# Minibinder design against muconolactone Delta-isomerase

The target is muconolactone Delta-isomerase from Actinomycetes, an enzyme of aromatic compound breakdown. The site spans two helical stretches and their neighboring loops, with both nonpolar and acidic side chains. All structures and binding effects described here come from computational prediction, with no laboratory measurement behind them.

Target sequence: MRFHVRMDVHLPPDLDPQTRDDLITTEKAYSQDLQRAGKWPHIWRIVGEYANFSVLDVESNDELHQILSALPLFPYMKIHVTPLATHPSDVNASP

Starting minibinder, 64 residues: QYTLEQIDAIAEILARRALGPDLSPRVARRVRAFARRVFRELGGRVDRSFFRRVRAFIRRVAAE

At the start, the binder's N-terminus and helix 1 lie against target Thr26, Ala29, Tyr30, Ala70 and the loop around Pro72, and binder Arg16 pairs with target Asp33. Binder helix 3 meets the target between Asp16 and Leu23. Each round makes one or more swaps in the parent, the best design so far.

Round 1. E5L is computed to be favorable and becomes the parent. In binder helix 1, Glu5 only grazes target Ala70, whereas Leu5 rests against it. A nonpolar side chain probably suits alanine's methyl group better than a carboxylate does.

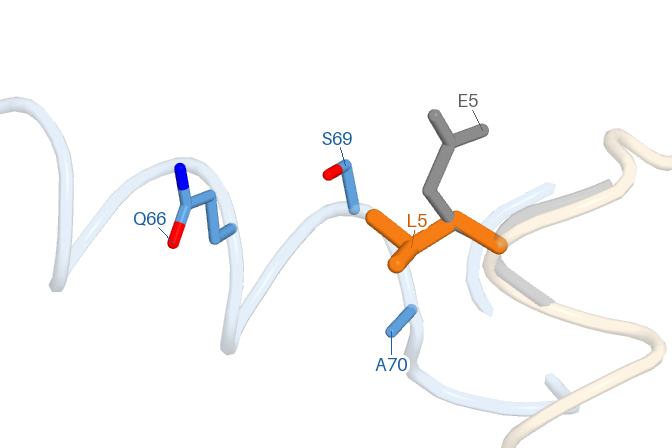
E5L beside target Gln66, Ser69 and Ala70, with the old side chain gray, the new one orange and target residues blue. These views use one predicted model apiece and draw its polar contacts as dashes; the description keeps to bonds found in a majority of the models.

Round 2. Q6N, in helix 1, has a favorable computed effect and is kept. Binder Gln6 contacts target Ala70 and hydrogen bonds to the Leu71 backbone. Asn6 retains these and adds bonds to the target backbone at Ser69 and Ala70, while binder Ala9 also comes against Ala70. The shorter amide seems better placed for this stretch of main chain.

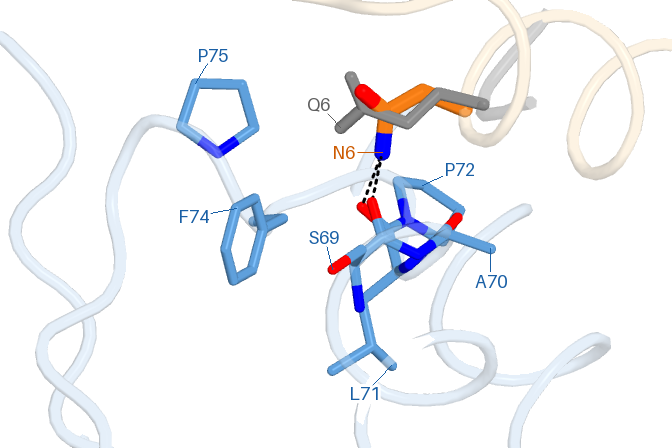
Q6N with target Ser69, Ala70, Leu71 and Pro72.

Round 3. The loop swap D47Y is computed to be strongly unfavorable, so the parent stays. Either side chain only brushes target Thr19. Elsewhere, binder Arg48 loses its hydrogen bond to target Gln18, and binder Tyr2 gains contact with target Tyr76. The lost bond may contribute, but the contacts do not explain so large a drop.

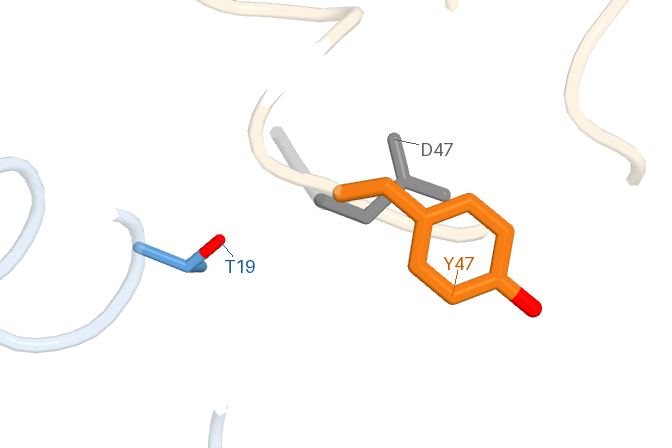
D47Y near target Thr19.

Round 4. Together, I10L, I13N and R17N in helix 1 are computed to be highly unfavorable and are dropped. In the parent, Ile10 touches target Pro72, Ile13 covers target Thr26, Ala29 and Tyr30, and Arg17 hardly reaches the target. The variant cannot be placed reliably. A polar amide at the largely nonpolar contact of binder position 13 is a plausible cause, though no swap is isolated.

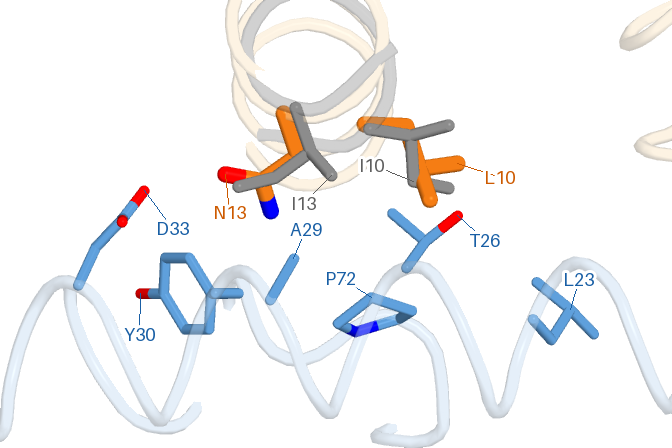
I13N and I10L with target Thr26, Ala29, Tyr30 and Pro72.

Round 5. For I13Q, R16G and F51K, the computed result is strongly unfavorable, and none is kept. The swaps remove the binder's nonpolar Ile13, its salt bridge to target Asp33, and the helix 3 ring that lies against target Asp22 and Leu23. No dependable binding arrangement emerges. Glycine may also weaken helix 1, but these effects cannot be separated here.

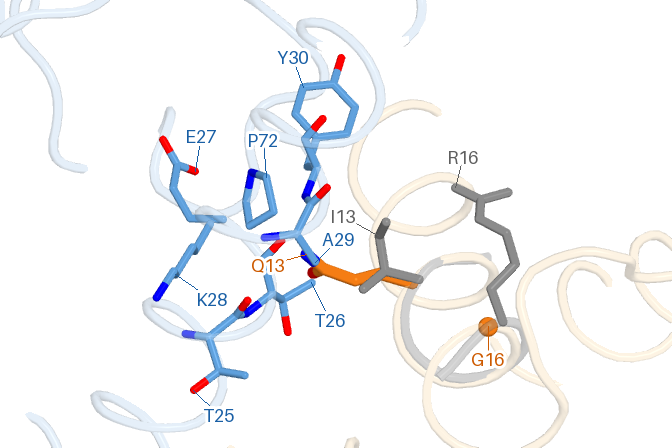
I13Q and R16G, laid onto the parent's pose, near target Thr26, Ala29 and Tyr30.

Round 6. Y2F, in the N-terminal loop, is computed to be favorable and is carried forward. Binder Tyr2 lies against target Leu23 and Pro75 and hydrogen bonds to the Pro72 backbone. Phe2 gives up that bond, keeps the nonpolar contacts and also reaches target Tyr76. The ring's fit in this hydrophobic patch apparently matters more than the hydroxyl's bond.

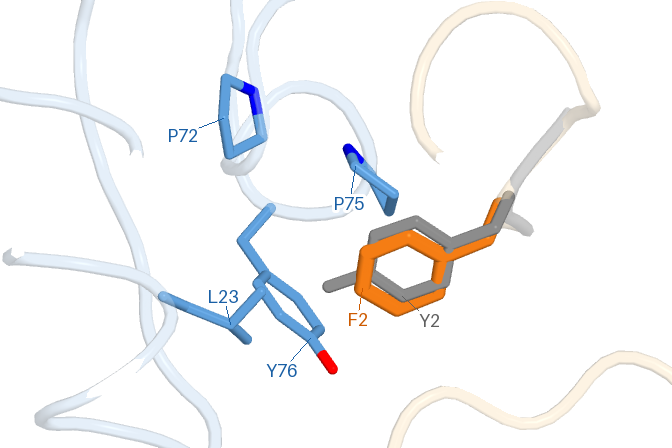
Y2F among target Leu23, Pro72, Pro75 and Tyr76.

Round 7. A9W in helix 1 is computed to be very unfavorable, leaving the parent unchanged. Both side chains contact target Tyr30 and Ala70, and binder Asn6 even recovers a bond to the Ala70 backbone that the current parent lacks. The contacts alone do not account for the result, though the indole may be too bulky for the space.

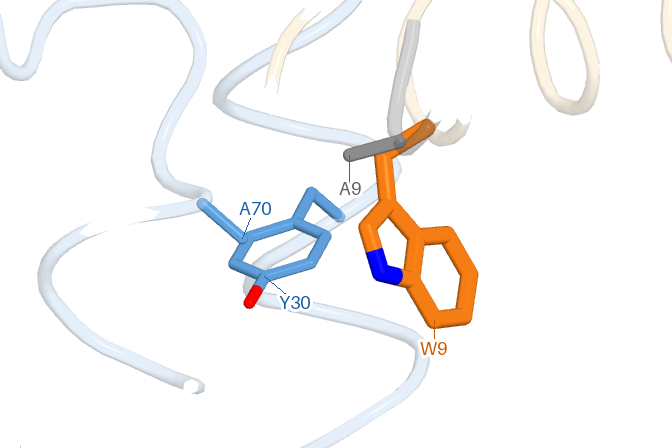
A9W beside target Tyr30 and Ala70.

Round 8. The computed effect of F51H is unfavorable, and the swap is discarded. Binder Phe51 touches target Asp22 and Leu23, but His51 keeps only Asp22. Contact with target Thr26 also passes from binder Leu14 to Ile10. The smaller, more polar ring is probably a poorer partner for the target's leucine.

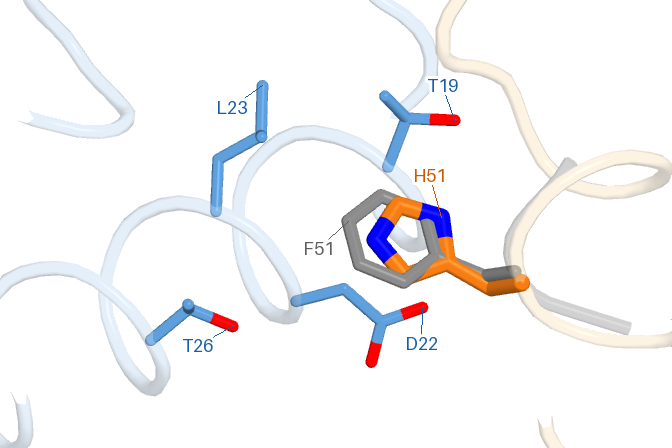
F51H with target Thr19, Asp22, Leu23 and Thr26.

Round 9. F51K on its own is computed to be strongly unfavorable and is not kept. With the ring gone from target Asp22 and Leu23, the binder's placement becomes uncertain. Lysine could in principle pair with the aspartate, but nonpolar coverage appears to matter more. This swap alone could account for round 5, although that does not clear the other swaps made there.

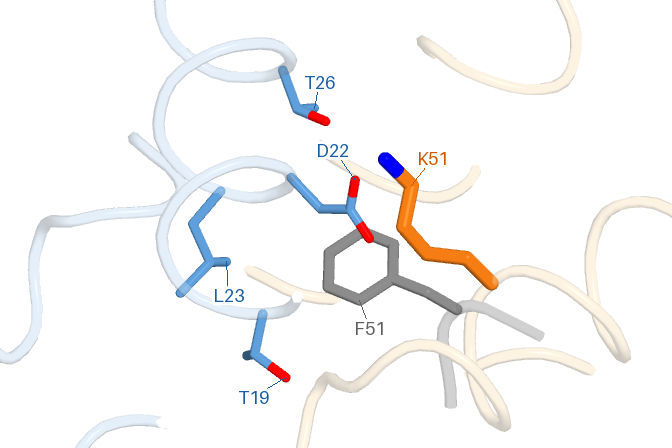
F51K near target Thr19, Asp22, Leu23 and Thr26.

Round 10. The combination of F2Y, N6S and F51W is computed to be unfavorable, so the parent stands. Binder Tyr2 adds a hydrogen bond to target Tyr76, Trp51 extends to target Thr26, and binder Thr3 and Leu5 gain contacts too. However, Ser6 lacks the bonds from Asn6 to the target backbone at Ser69 and Leu71, and binder Leu14 leaves Thr26. Those losses may outweigh the gains, but no single swap can be blamed.

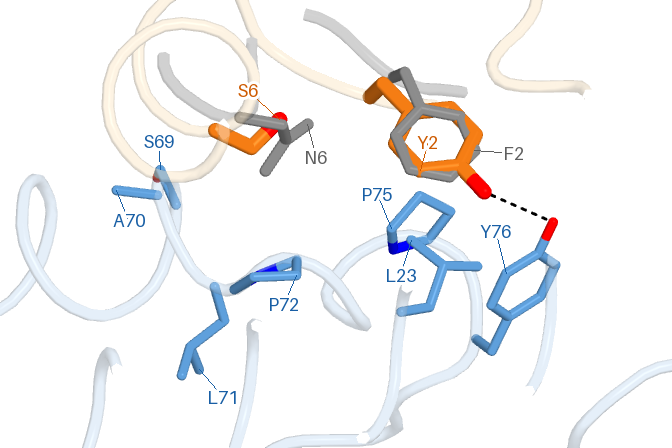
F2Y and N6S with target Leu23, Ser69, Ala70, Leu71, Pro75 and Tyr76.

Round 11. F2Q, L5Y and R55K give a highly unfavorable computed result and are set aside. Binder Gln2 makes no lasting contact, and Tyr5 moves from target Ser69 and Ala70 into the Leu23, Pro75 and Tyr76 patch that Phe2 fills in the parent. Helix 1 seems to shift, as binder Asn6, Ala9 and Ile13 lose target Leu71, Tyr30 and Ala29, respectively. Binder Lys55 preserves the salt bridge to target Asp22.

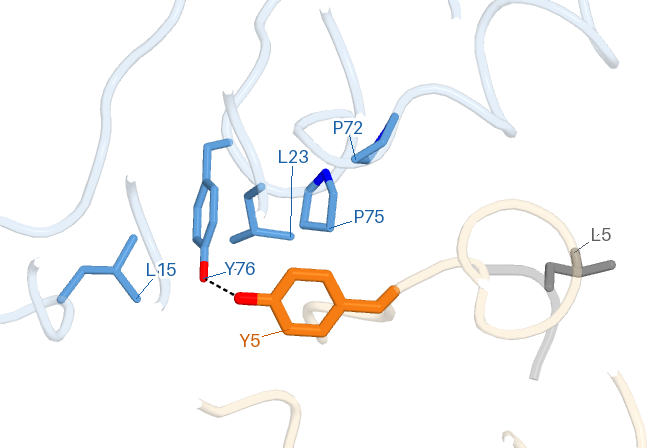
L5Y near target Leu23, Pro75 and Tyr76, with the parent laid onto the new pose.

Round 12. I13L is computed to be unfavorable, and the binder keeps Ile13. Both isomers contact target Thr26, Ala29 and Tyr30, so the partners do not explain the difference. Isoleucine's branching close to the backbone may fit this helical surface more snugly.

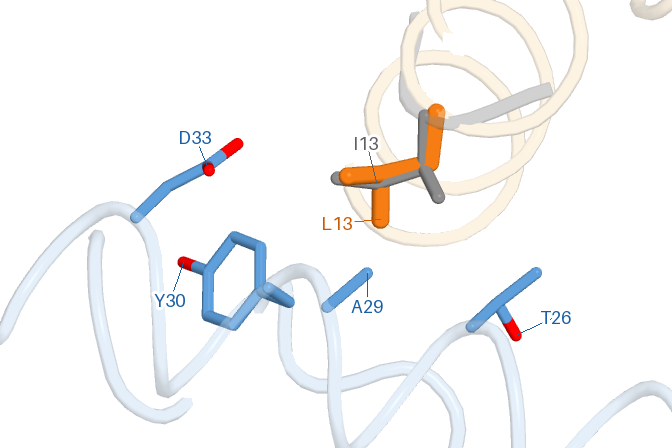
I13L facing target Thr26, Ala29, Tyr30 and Asp33.

Round 13. With F51E, the computed outcome is strongly unfavorable, and the parent is retained. The ring's contacts with target Asp22 and Leu23 give way to an unreliable placement of the binder. Repulsion from Asp22 may contribute, but lysine also does badly here, which points to the exchange of a hydrophobic ring for any charge.

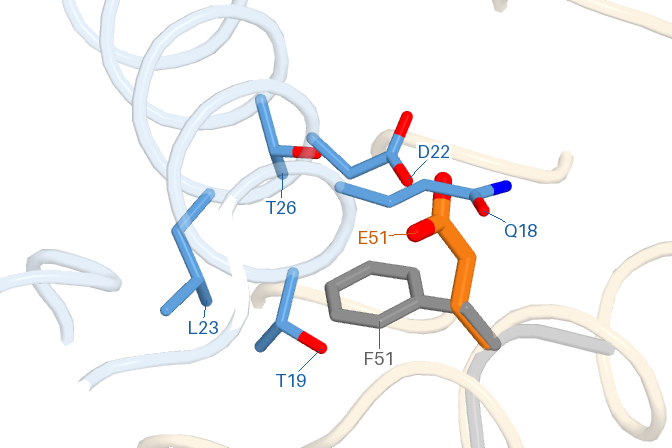
F51E with target Gln18, Thr19, Asp22, Leu23 and Thr26.

Round 14. As a set, L5D, D47L and R55N are computed to be very unfavorable and go no further. Binder Asp5 keeps target Ala70 but loses Ser69, and it restores an acid where round 1 favors leucine. Binder Asn55 loses the salt bridge to target Asp22, while position 47 still only skims target Thr19. Any of the swaps could contribute.

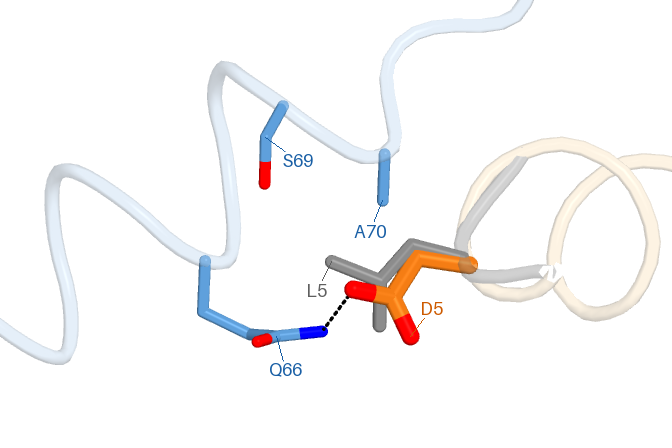
L5D beside target Gln66, Ser69 and Ala70.

Round 15. T3N, A9T and P25R are jointly computed to be favorable, and all enter the parent. In the binder's N-terminal loop, Asn3 turns a glancing contact with target Ser69 into a bond to its backbone. Binder Thr9 keeps target Tyr30, adds Pro72 and hydrogen bonds to the Ala70 backbone. Position 25, in binder helix 2, stays off the target. Binder Asn6 trades its bond to target Leu71 for contact with Ala70, and binder Ile10 gains target Thr26. The new backbone bonds plausibly help, though the credit cannot be divided.

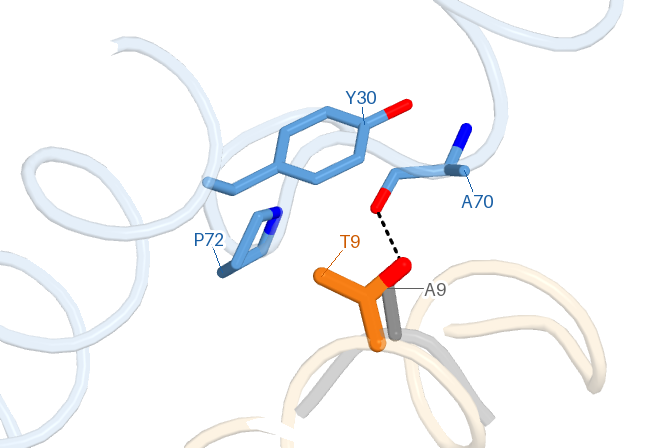
A9T with target Tyr30, Ala70 and Pro72.

Round 16. A28L in helix 2 is computed to be roughly neutral and is not adopted. Neither side chain holds a contact with the target. Binder Ile13 loses contact with target Tyr30, with no evident cost.

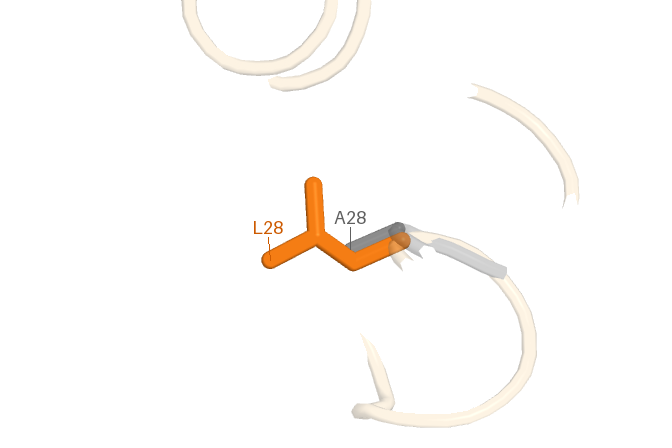
A28L, with no target residue close enough to draw.

Round 17. R60E in helix 3 makes little computed difference, so the parent remains. Neither residue engages the target, which probably explains why the charge reversal is tolerated.

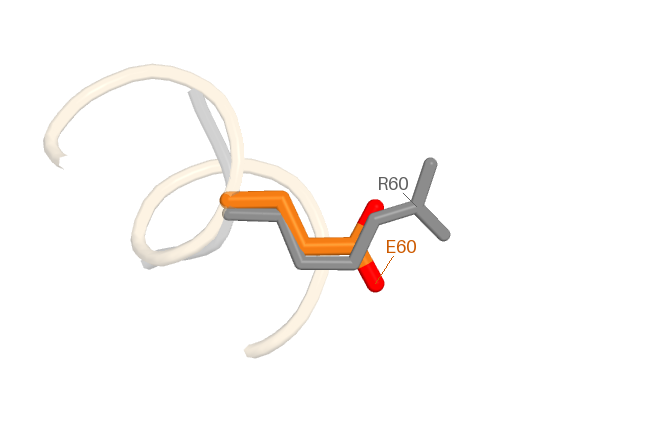
R60E, with no target residue within drawing range.

Round 18. The helix 3 swap S49E is computed to be about neutral and is left out. Although it neighbors binder Arg48 at the interface, position 49 has no consistent target partner as either serine or glutamate.

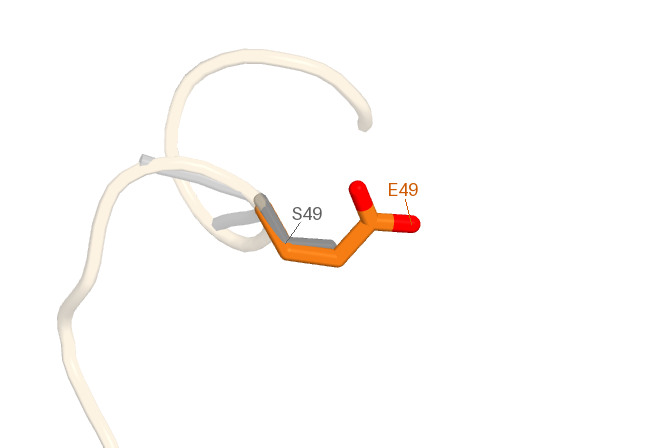
S49E, with no target residue near enough to show.

The best design overall comes from round 15 and carries Y2F, T3N, E5L, Q6N, A9T and P25R. Its predicted binding is far more favorable than that of the start, and its interface is modelled with confidence.

Final sequence: QFNLLNIDTIAEILARRALGPDLSRRVARRVRAFARRVFRELGGRVDRSFFRRVRAFIRRVAAE

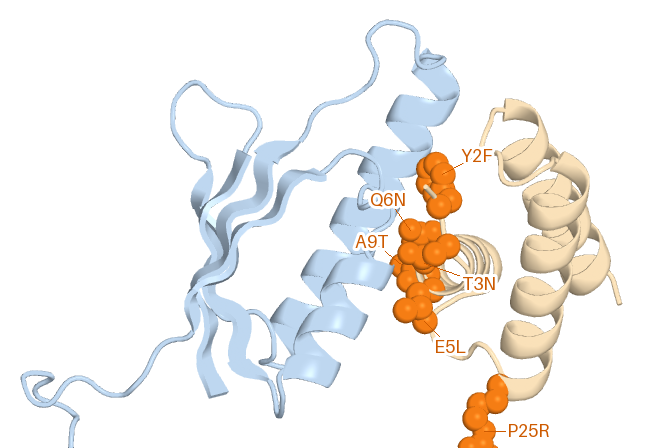
The final complex, with the target pale blue, the binder pale orange and side chains that differ from the start as orange spheres.

The predictions favor a binder with a closely fitted nonpolar center. Binder Phe2 fills the patch of target Leu23, Pro75 and Tyr76, and binder Phe51 covers target Asp22 and Leu23. Along helix 1, Leu5 meets target Ser69 and Ala70, Ile10 and Leu14 meet target Thr26, and Ile13, preferred over leucine, spans target Thr26, Ala29 and Tyr30.

Around that center, the favored design uses short polar side chains, Asn3, Asn6 and Thr9, to bond to the target backbone at Ser69 and Ala70. Its Arg16, Arg48 and Arg55 pair with target Asp33, Asp16 and Asp22, respectively, although no round isolates their value.

The predictions argue against histidine and especially a charge at binder position 51, tryptophan at 9 and tyrosine at 47. Combinations that put polar residues in place of Phe2, Leu5 or Ile13 also fare poorly. The swaps tried off the interface, at binder positions 28, 49 and 60, leave predicted binding about where it is.